The target is a DUF2218 domain-containing protein from Phenylobacterium sp.: MRSSSTIVTDHSHLYMAQLCHHFVDGAVAVLRDREGRIAFEAGEVYLRSSPVTLMILAQAPEPEALSVLEQTVEDQLRRLAEREPDLDVEWRRAPQPVDARP

The starting binder is a nanobody, numbered sequentially along its chain: QVQLVETGGGLVQAGGSLRLSCAASGNIEDFDSMGWYRQAPGKQRELVAAITFGGSTKYADSVQGRFTISRDNAKNAVYLQMNSLTPEDTAVYFCNAEAFGPAGSFGIDAYWGQGTQVTVSS

In silico complex, binder last:
Amino acid sequence: MRSSSTIVTDHSHLYMAQLCHHFVDGAVAVLRDREGRIAFEAGEVYLRSSPVTLMILAQAPEPEALSVLEQTVEDQLRRLAEREPDLDVEWRRAPQPVDARP
Amino acid sequence: QVQLVETGGGLVQAGGSLRLSCAASGNIEDFDSMGWYRQAPGKQRELVAAITFGGSTKYADSVQGRFTISRDNAKNAVYLQMNSLTPEDTAVYFCNAEAFGPAGSFGIDAYWGQGTQVTVSS
């Protein structure tokens, strides 16, 4: 199951790096160029930065585990982004798209 | 395969308006972000405006207040209303869309249109 959020910000790379650094002790985090990956026990979070967007993908086997990932990342992002209190962090859960089961 | 098709470019006098449209065709999922970039001769492609699936927007400083981006998620279409145009807005305008890959893939796919010419005469 997947959930994604695309956040408009001029600080996308900084926030991605800070998110990855924040979770290094509680999860496995990898930061590389404009991409980041955080492996939580509940599932995985992928990040990509562009000059104007931060894209976040959360993936977990169950809806409740996915919600834990969404809340965990969103809560920390909002703490990092105190100077942007109006960041629009909206999560969108994708259905079974192009690889849908027959 | 995904194809982005821009329409609405053309020649307009300074102070005028144009509305660009871009629609996706092919076998596609919803896009997480869509936007418009532009490139004038001899210059690098630059962001004009971006909009997320949820409706959050970002504009280049040079177009803030004059241009409005919007999208129709049901049609996978994005629009750019351009008002108060100046000759400095003359460029090829490219539609852009980005999405996470299918399940089992963690990559982000980027799609570009062929571009539409906007020419603003003085």

All structures and outcomes here are computed predictions, and real binding may differ.

Q: Binder Asp32 hydrogen-bonds to target Ser4, touches Met55 and forms a salt bridge with Arg92. Binder Thr52 meets target Thr6, while binder Phe100 covers target Ser4, Met55, Ile56 and Leu57. What is the expected outcome of Asp32Ser/Thr52Val/Phe100Tyr?

A: Binding is likely impaired relative to the start, which remains the working design. No reliable complex is predicted. Removing the charge opposite target Arg92 may contribute, but the three replacements cannot be judged separately.

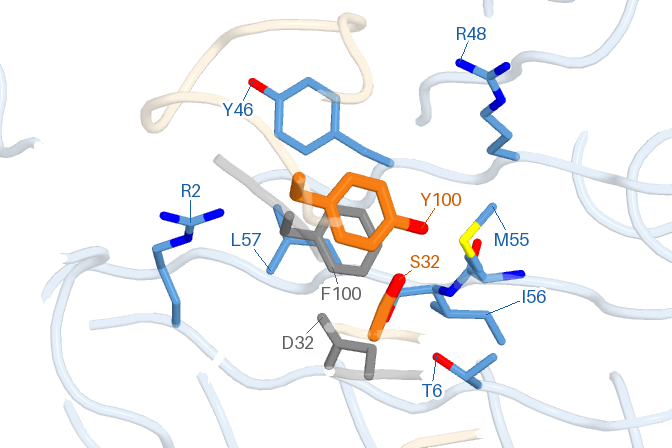
Phe100Tyr and Asp32Ser, with old side chains gray, new ones orange and target residues, including Tyr46, Met55 and Leu57, blue. In every panel, a dashed line is a polar contact in that particular model; the text goes by what most predictions agree on, which may be fewer bonds.

Q: Binder Phe53, in CDR2, rests against target Arg92. Were the binder to carry Phe53Asp, how would it fare?

A: Likely worse than the working design, with no dependable binding geometry. Although aspartate could pair with arginine, this site may prefer a flat ring against the positive charge.

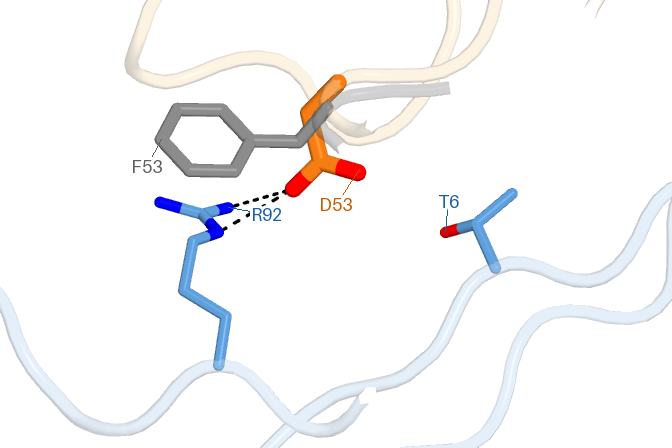
Phe53Asp beside target Thr6 and Arg92.

Q: Suppose Phe53Leu replaced that same ring on target Arg92. What would happen to binding?

A: It is predicted to weaken, and the binder's placement is again uncertain. Leucine is hydrophobic but not aromatic, which suggests that a nonpolar surface alone is insufficient.

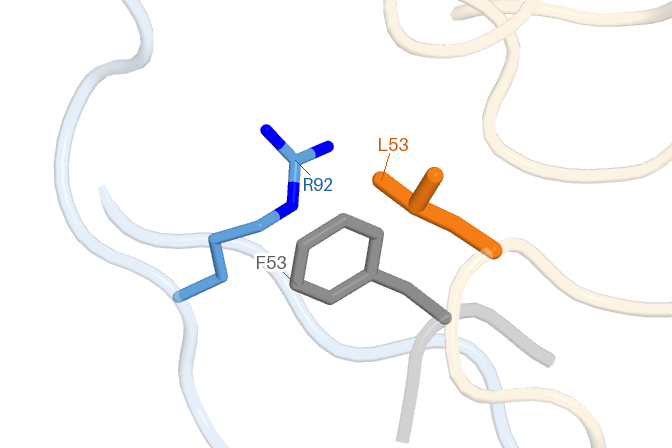
Phe53Leu next to target Arg92.

Q: Binder Ile108, in CDR3, touches target Arg48 and Met55, with a backbone hydrogen bond to the arginine. Would Ile108Leu make a poorer binder?

A: No, it is predicted to be about as good, and isoleucine stays. Leucine keeps target Met55 but loses Arg48, so the hydrophobic contact may be the one that matters.

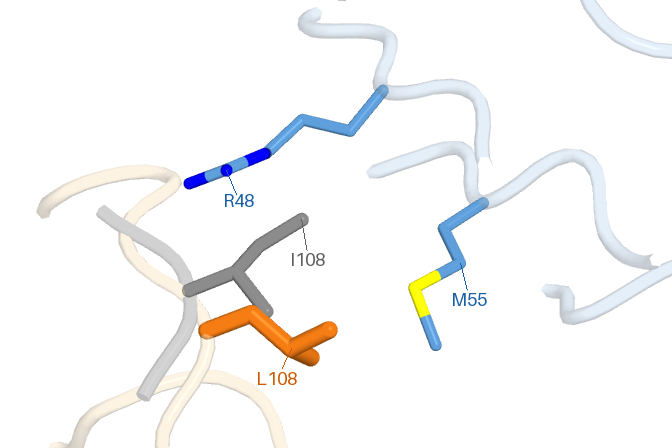
Ile108Leu with target Arg48 and Met55.

Q: Binder Ala103, in CDR3, only grazes target Arg2. What is the expected outcome of Ala103Val?

A: Likely comparable to the working design, which is unchanged. Valine makes fuller contact with that arginine, but apparently adds too little surface to matter.

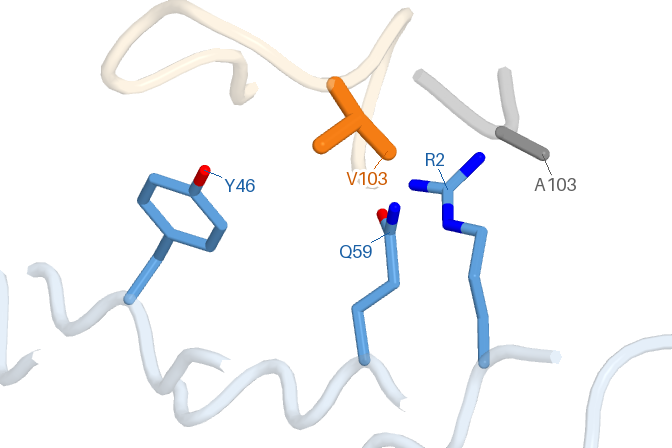
Ala103Val near target Arg2, Tyr46 and Gln59, with the old binder overlaid on the new pose.

Q: In the binder's CDR3, Gly101 has a backbone hydrogen bond to target Arg2, Ala103 brushes the same residue, and Ala110 has no stable partner. How would Gly101Asp/Ala103Arg/Ala110Asp fare?

A: Likely on par with the working design, and the set is dropped. Binder Asp110 gains a salt bridge to target Arg48, but binder Asp101 scarcely reaches target Arg2, and the new arginine finds no lasting contact. Binder Asp32 also loses its hydrogen bond to target Ser4. Gains and losses may cancel.

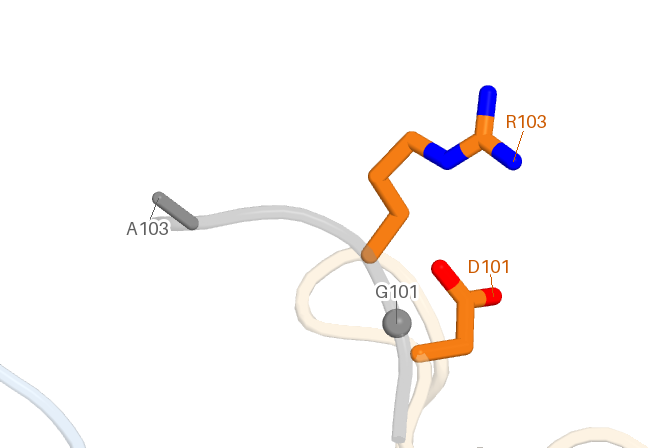
Ala103Arg and Gly101Asp, with the old binder overlaid on the new pose and no target residue near enough to draw.

Q: Binder Gly54, in CDR2, lies just within reach of target Asp88 and Glu90. Suppose Gly54Asn were introduced. What would happen to binding?

A: It is predicted to improve, and Asn54 joins the working design. It hydrogen-bonds to both acidic residues and rests against Glu90, plausibly because an amide offers donors that glycine lacks. Elsewhere, binder Glu29 and Asp32 gain backbone hydrogen bonds to target Arg92 and Thr6, respectively, and binder Phe100 reaches target Tyr46. Binder Asp30 loses its salt bridge to target Arg92.

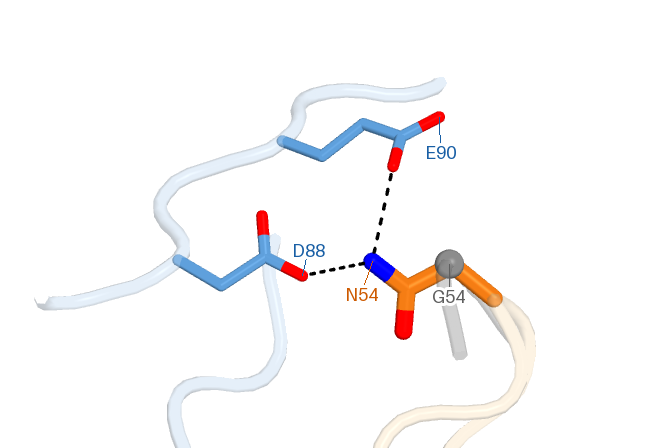
Gly54Asn beside target Asp88 and Glu90.

Q: Binder Phe53 now touches target Ser5, Thr6 and Arg92. Would Phe53His make a poorer binder?

A: No, predicted binding is about the same, and phenylalanine stays. Histidine lies against target Arg92 and hydrogen-bonds to it. Set beside the aspartate and leucine rounds, this suggests that an aromatic ring is the useful feature.

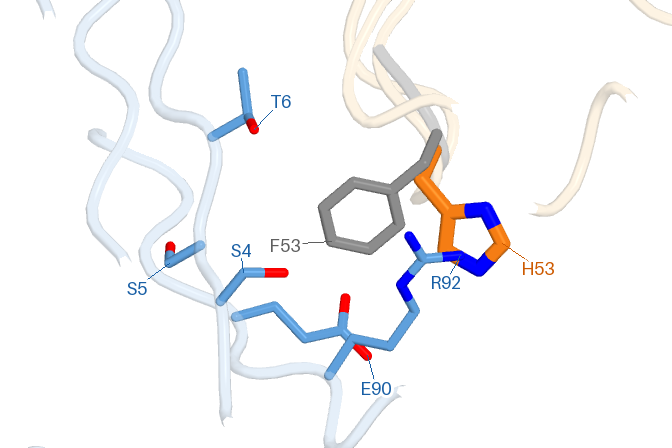
Phe53His among target Ser4, Ser5, Thr6, Glu90 and Arg92.

Q: Binder Phe100, in CDR3, sits on target Tyr46, Met55, Ile56 and Leu57. What is the expected outcome of Phe100Trp?

A: Predicted binding is greatly improved, and Trp100 is carried forward. It keeps those partners, adds target Leu47 and Arg48, and makes a backbone hydrogen bond to Arg2. The larger ring probably covers these strands more fully. That seems to outweigh the contacts lost between binder Asp32, Glu98 and Phe106 and target Thr6, Met55 and Glu35, respectively.

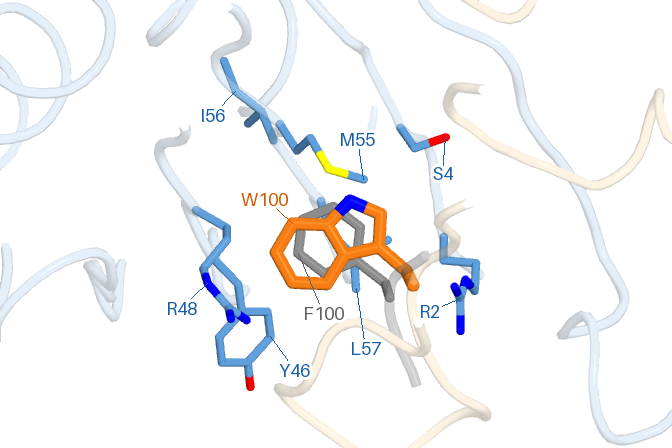
Phe100Trp with target Arg2, Tyr46, Arg48, Met55, Ile56 and Leu57.

Q: Binder Ala99, in CDR3, makes no consistent contact with the target. Were the binder to carry Ala99Thr, how would it fare?

A: Likely on par with the working design, which keeps alanine. Threonine finds no partner either, which probably explains the result.

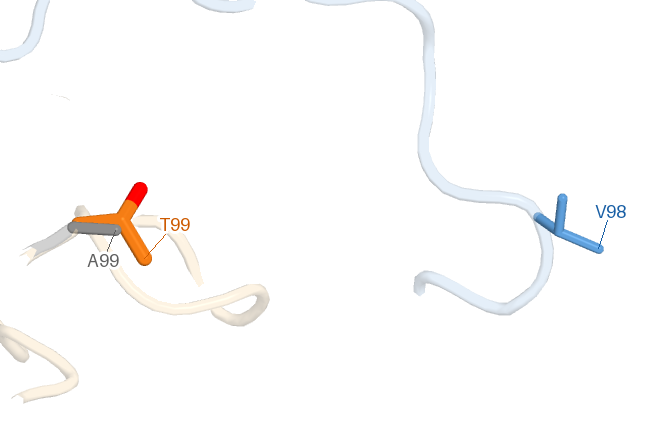
Ala99Thr with target Val98.

Q: Binder Asp30 has a backbone hydrogen bond to target Arg92, and binder Phe53 touches target Ser4, Ser5, Thr6 and Arg92. Binder Trp100 spans the target strands bearing Tyr46 and Met55. What would Asp30Gly/Phe53Pro/Trp100Tyr do to binding?

A: It is expected to weaken sharply, and no credible complex emerges. Removing one aromatic ring and shrinking another could undermine both patches, while glycine and proline may reshape the loops. No single cause is isolated.

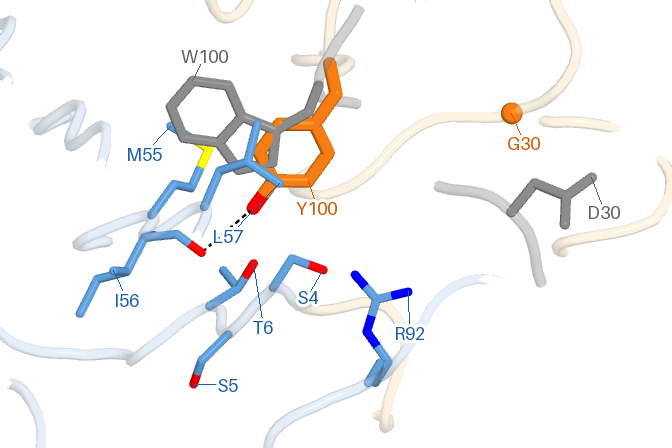
Trp100Tyr and Asp30Gly with target Ser4, Met55, Leu57 and Arg92.

Q: Binder Asp30 and Phe31, in CDR1, form backbone hydrogen bonds with target Arg92, and binder Ala103 skims target Arg2 and Pro97. Would Asp30Asn/Phe31Leu/Ala103Pro make a poorer binder?

A: Yes, a poorer one is predicted. Both backbone bonds survive, and the proline only brushes target Arg2. However, binder Phe53 leaves target Thr6, binder Asn54 loses its hydrogen bond to target Glu90, and binder Arg71 comes close to target Arg92. The cost may therefore be indirect, including repulsion between the arginines.

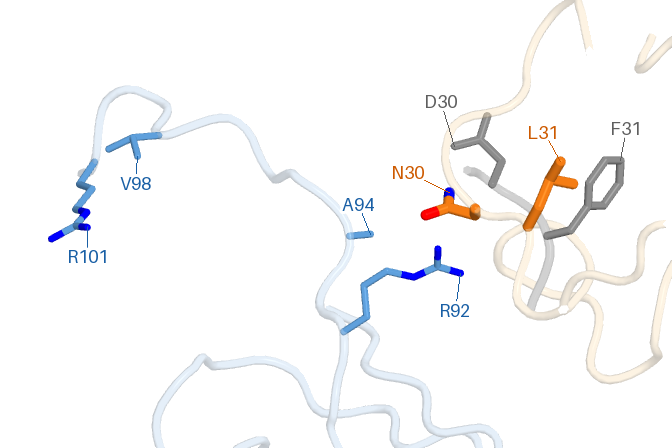
Asp30Asn and Phe31Leu near target Arg92, Ala94, Val98 and Arg101.

Q: Binder Ser56, in CDR2, hydrogen-bonds to target Asp88. What is the expected outcome of Ser56Asn?

A: Likely comparable to the working design, so serine remains. Asparagine keeps the bond and adds packing against target Val8 and Asp88. A small hydrogen-bond donor appears sufficient.

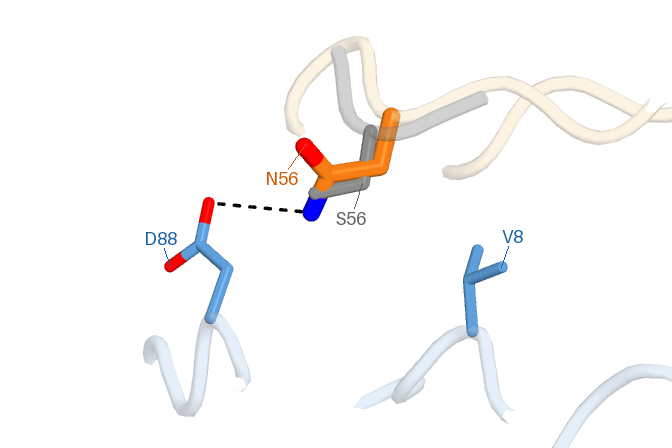
Ser56Asn beside target Val8 and Asp88.

Q: Binder Pro102, in CDR3, leans on target Pro97. How would a binder carrying Pro102Glu fare?

A: Likely on par with the working design, which keeps proline. Glutamate gives up that contact and only grazes target Arg2, without a salt bridge. The position seems to contribute little.

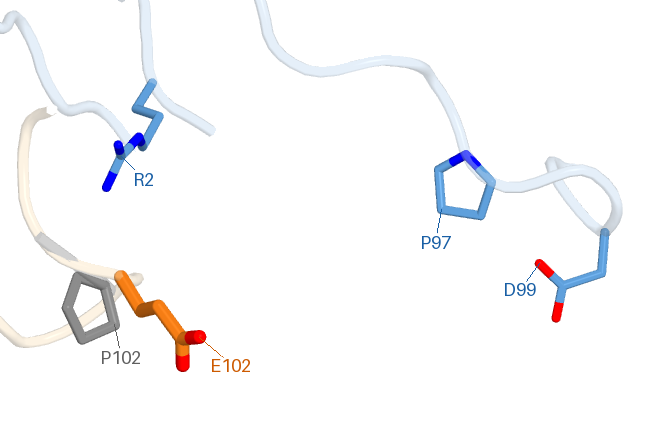
Pro102Glu near target Arg2, Pro97 and Asp99.

Q: Binder Ser33, in CDR1, hardly reaches target Thr6. In CDR3, binder Ala103 brushes target Arg2 and Pro97, and binder Phe106 rests on target Tyr46. Suppose Ser33Leu/Ala103Tyr/Phe106Pro were introduced. What would happen to binding?

A: It is predicted to improve, and all three enter the working design. The leucine meets target Thr53, the tyrosine lies against target Arg2, Gln59 and Pro97, and the proline contacts target Tyr46 and Leu57. Binder Gly104 gains a backbone hydrogen bond to target Tyr46, while binder Phe53 loses target Thr6. Broader packing and a stiffer loop may both help, but the credit belongs to the set.

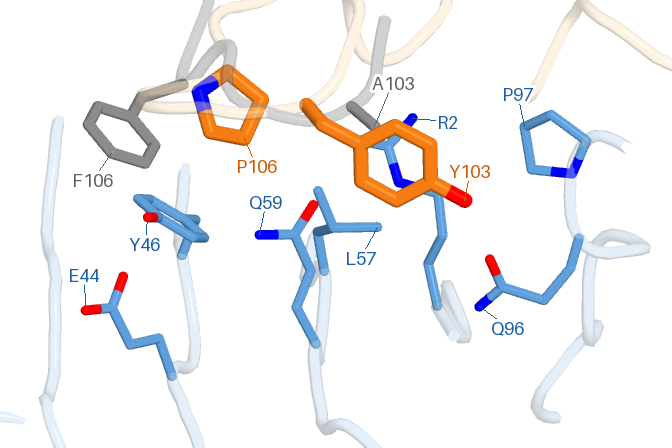
Phe106Pro and Ala103Tyr with target Arg2, Tyr46, Leu57, Gln59 and Pro97.

Q: Binder Pro102 now makes only glancing contact with target Arg2. Would Pro102Tyr make a poorer binder?

A: No, it is expected to be about as good, and it is not adopted. The ring meets target Arg2 and Pro97, and other binder residues reach target Gln96 and Val98. These gains may be offset as binder Tyr103 leaves target Arg2 and binder Gly104 loses its bond to target Tyr46.

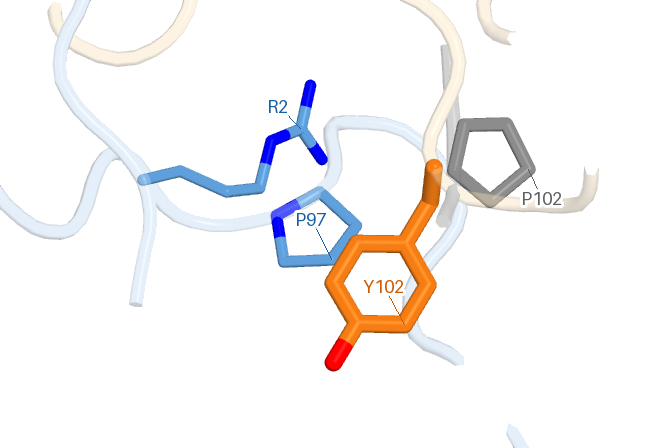
Pro102Tyr beside target Arg2 and Pro97.

Q: Binder Asp32 engages target Ser4, Met55 and Arg92, binder Leu33 touches target Thr53, and binder Trp100 covers the patch around target Tyr46 and Met55. What is the expected outcome of Asp32Tyr/Leu33Phe/Trp100Tyr?

A: Predicted binding is severely impaired, with no trustworthy placement on the target. Tyrosine cannot make aspartate's salt bridge, and two new rings may crowd CDR1. Every round containing Tyr100 fares worse, but none tests it alone.

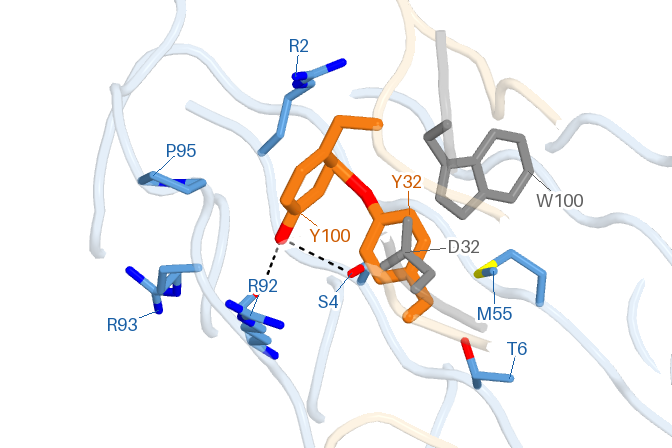
Trp100Tyr and Asp32Tyr with target Ser4, Thr6, Met55 and Arg92.

Q: Binder Trp100 lies across target Tyr46, Leu47, Arg48, Met55, Ile56 and Leu57. Were the binder to carry Trp100Glu, how would it fare?

A: Likely far worse than the working design, with no convincing complex. Despite the nearby arginine, a smaller, charged side chain is probably a poor match for this largely nonpolar patch.

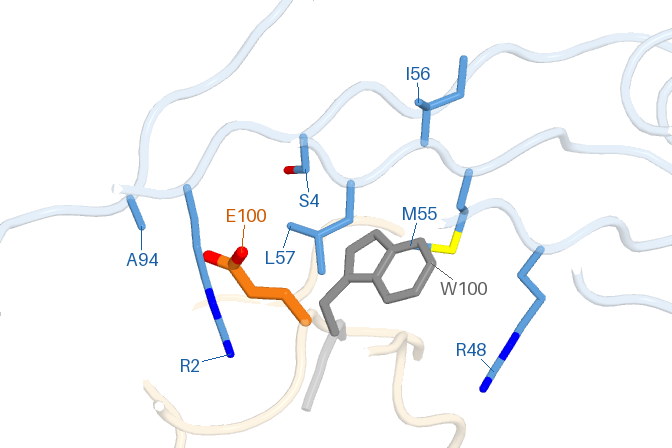
Trp100Glu with target Arg2, Arg48, Met55, Ile56 and Leu57.

The best design overall carries Ser33Leu/Gly54Asn/Phe100Trp/Ala103Tyr/Phe106Pro, has a confidently modelled interface and is predicted to bind far better than the start: QVQLVETGGGLVQAGGSLRLSCAASGNIEDFDLMGWYRQAPGKQRELVAAITFNGSTKYADSVQGRFTISRDNAKNAVYLQMNSLTPEDTAVYFCNAEAWGPYGSPGIDAYWGQGTQVTVSS

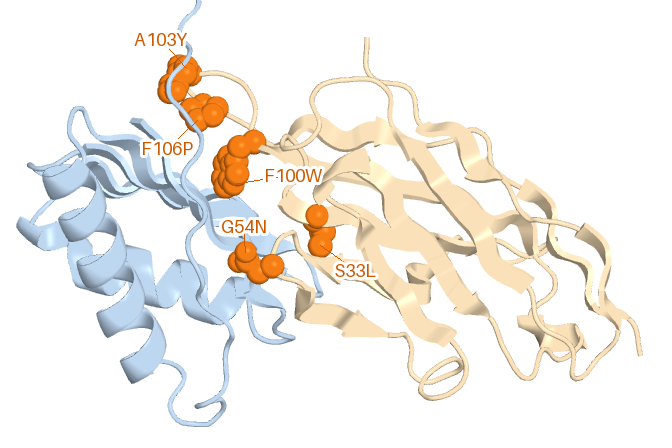
The final complex, with the target pale blue, the binder pale orange and side chains that differ from the start as orange spheres.

Against this target, the predictions favor tryptophan at binder position 100, covering the strands around target Tyr46 and Met55. In CDR2, they favor an aromatic ring at 53 against target Arg92, and hydrogen-bond donors at 54 and 56 by the target's acidic Asp88 and Glu90. Binder Leu33, Tyr103 and Pro106 are favored as a group. Binder Asp32 and Lys58 retain salt bridges to target Arg92 and Asp10, respectively, though neither is tested alone.

The single replacements tried at binder positions 56, 99, 102 and 108 make little predicted difference. The predictions argue against an acid at 100 or a non-aromatic residue at 53 and, less certainly, against tyrosine at 100 or giving up Asp32.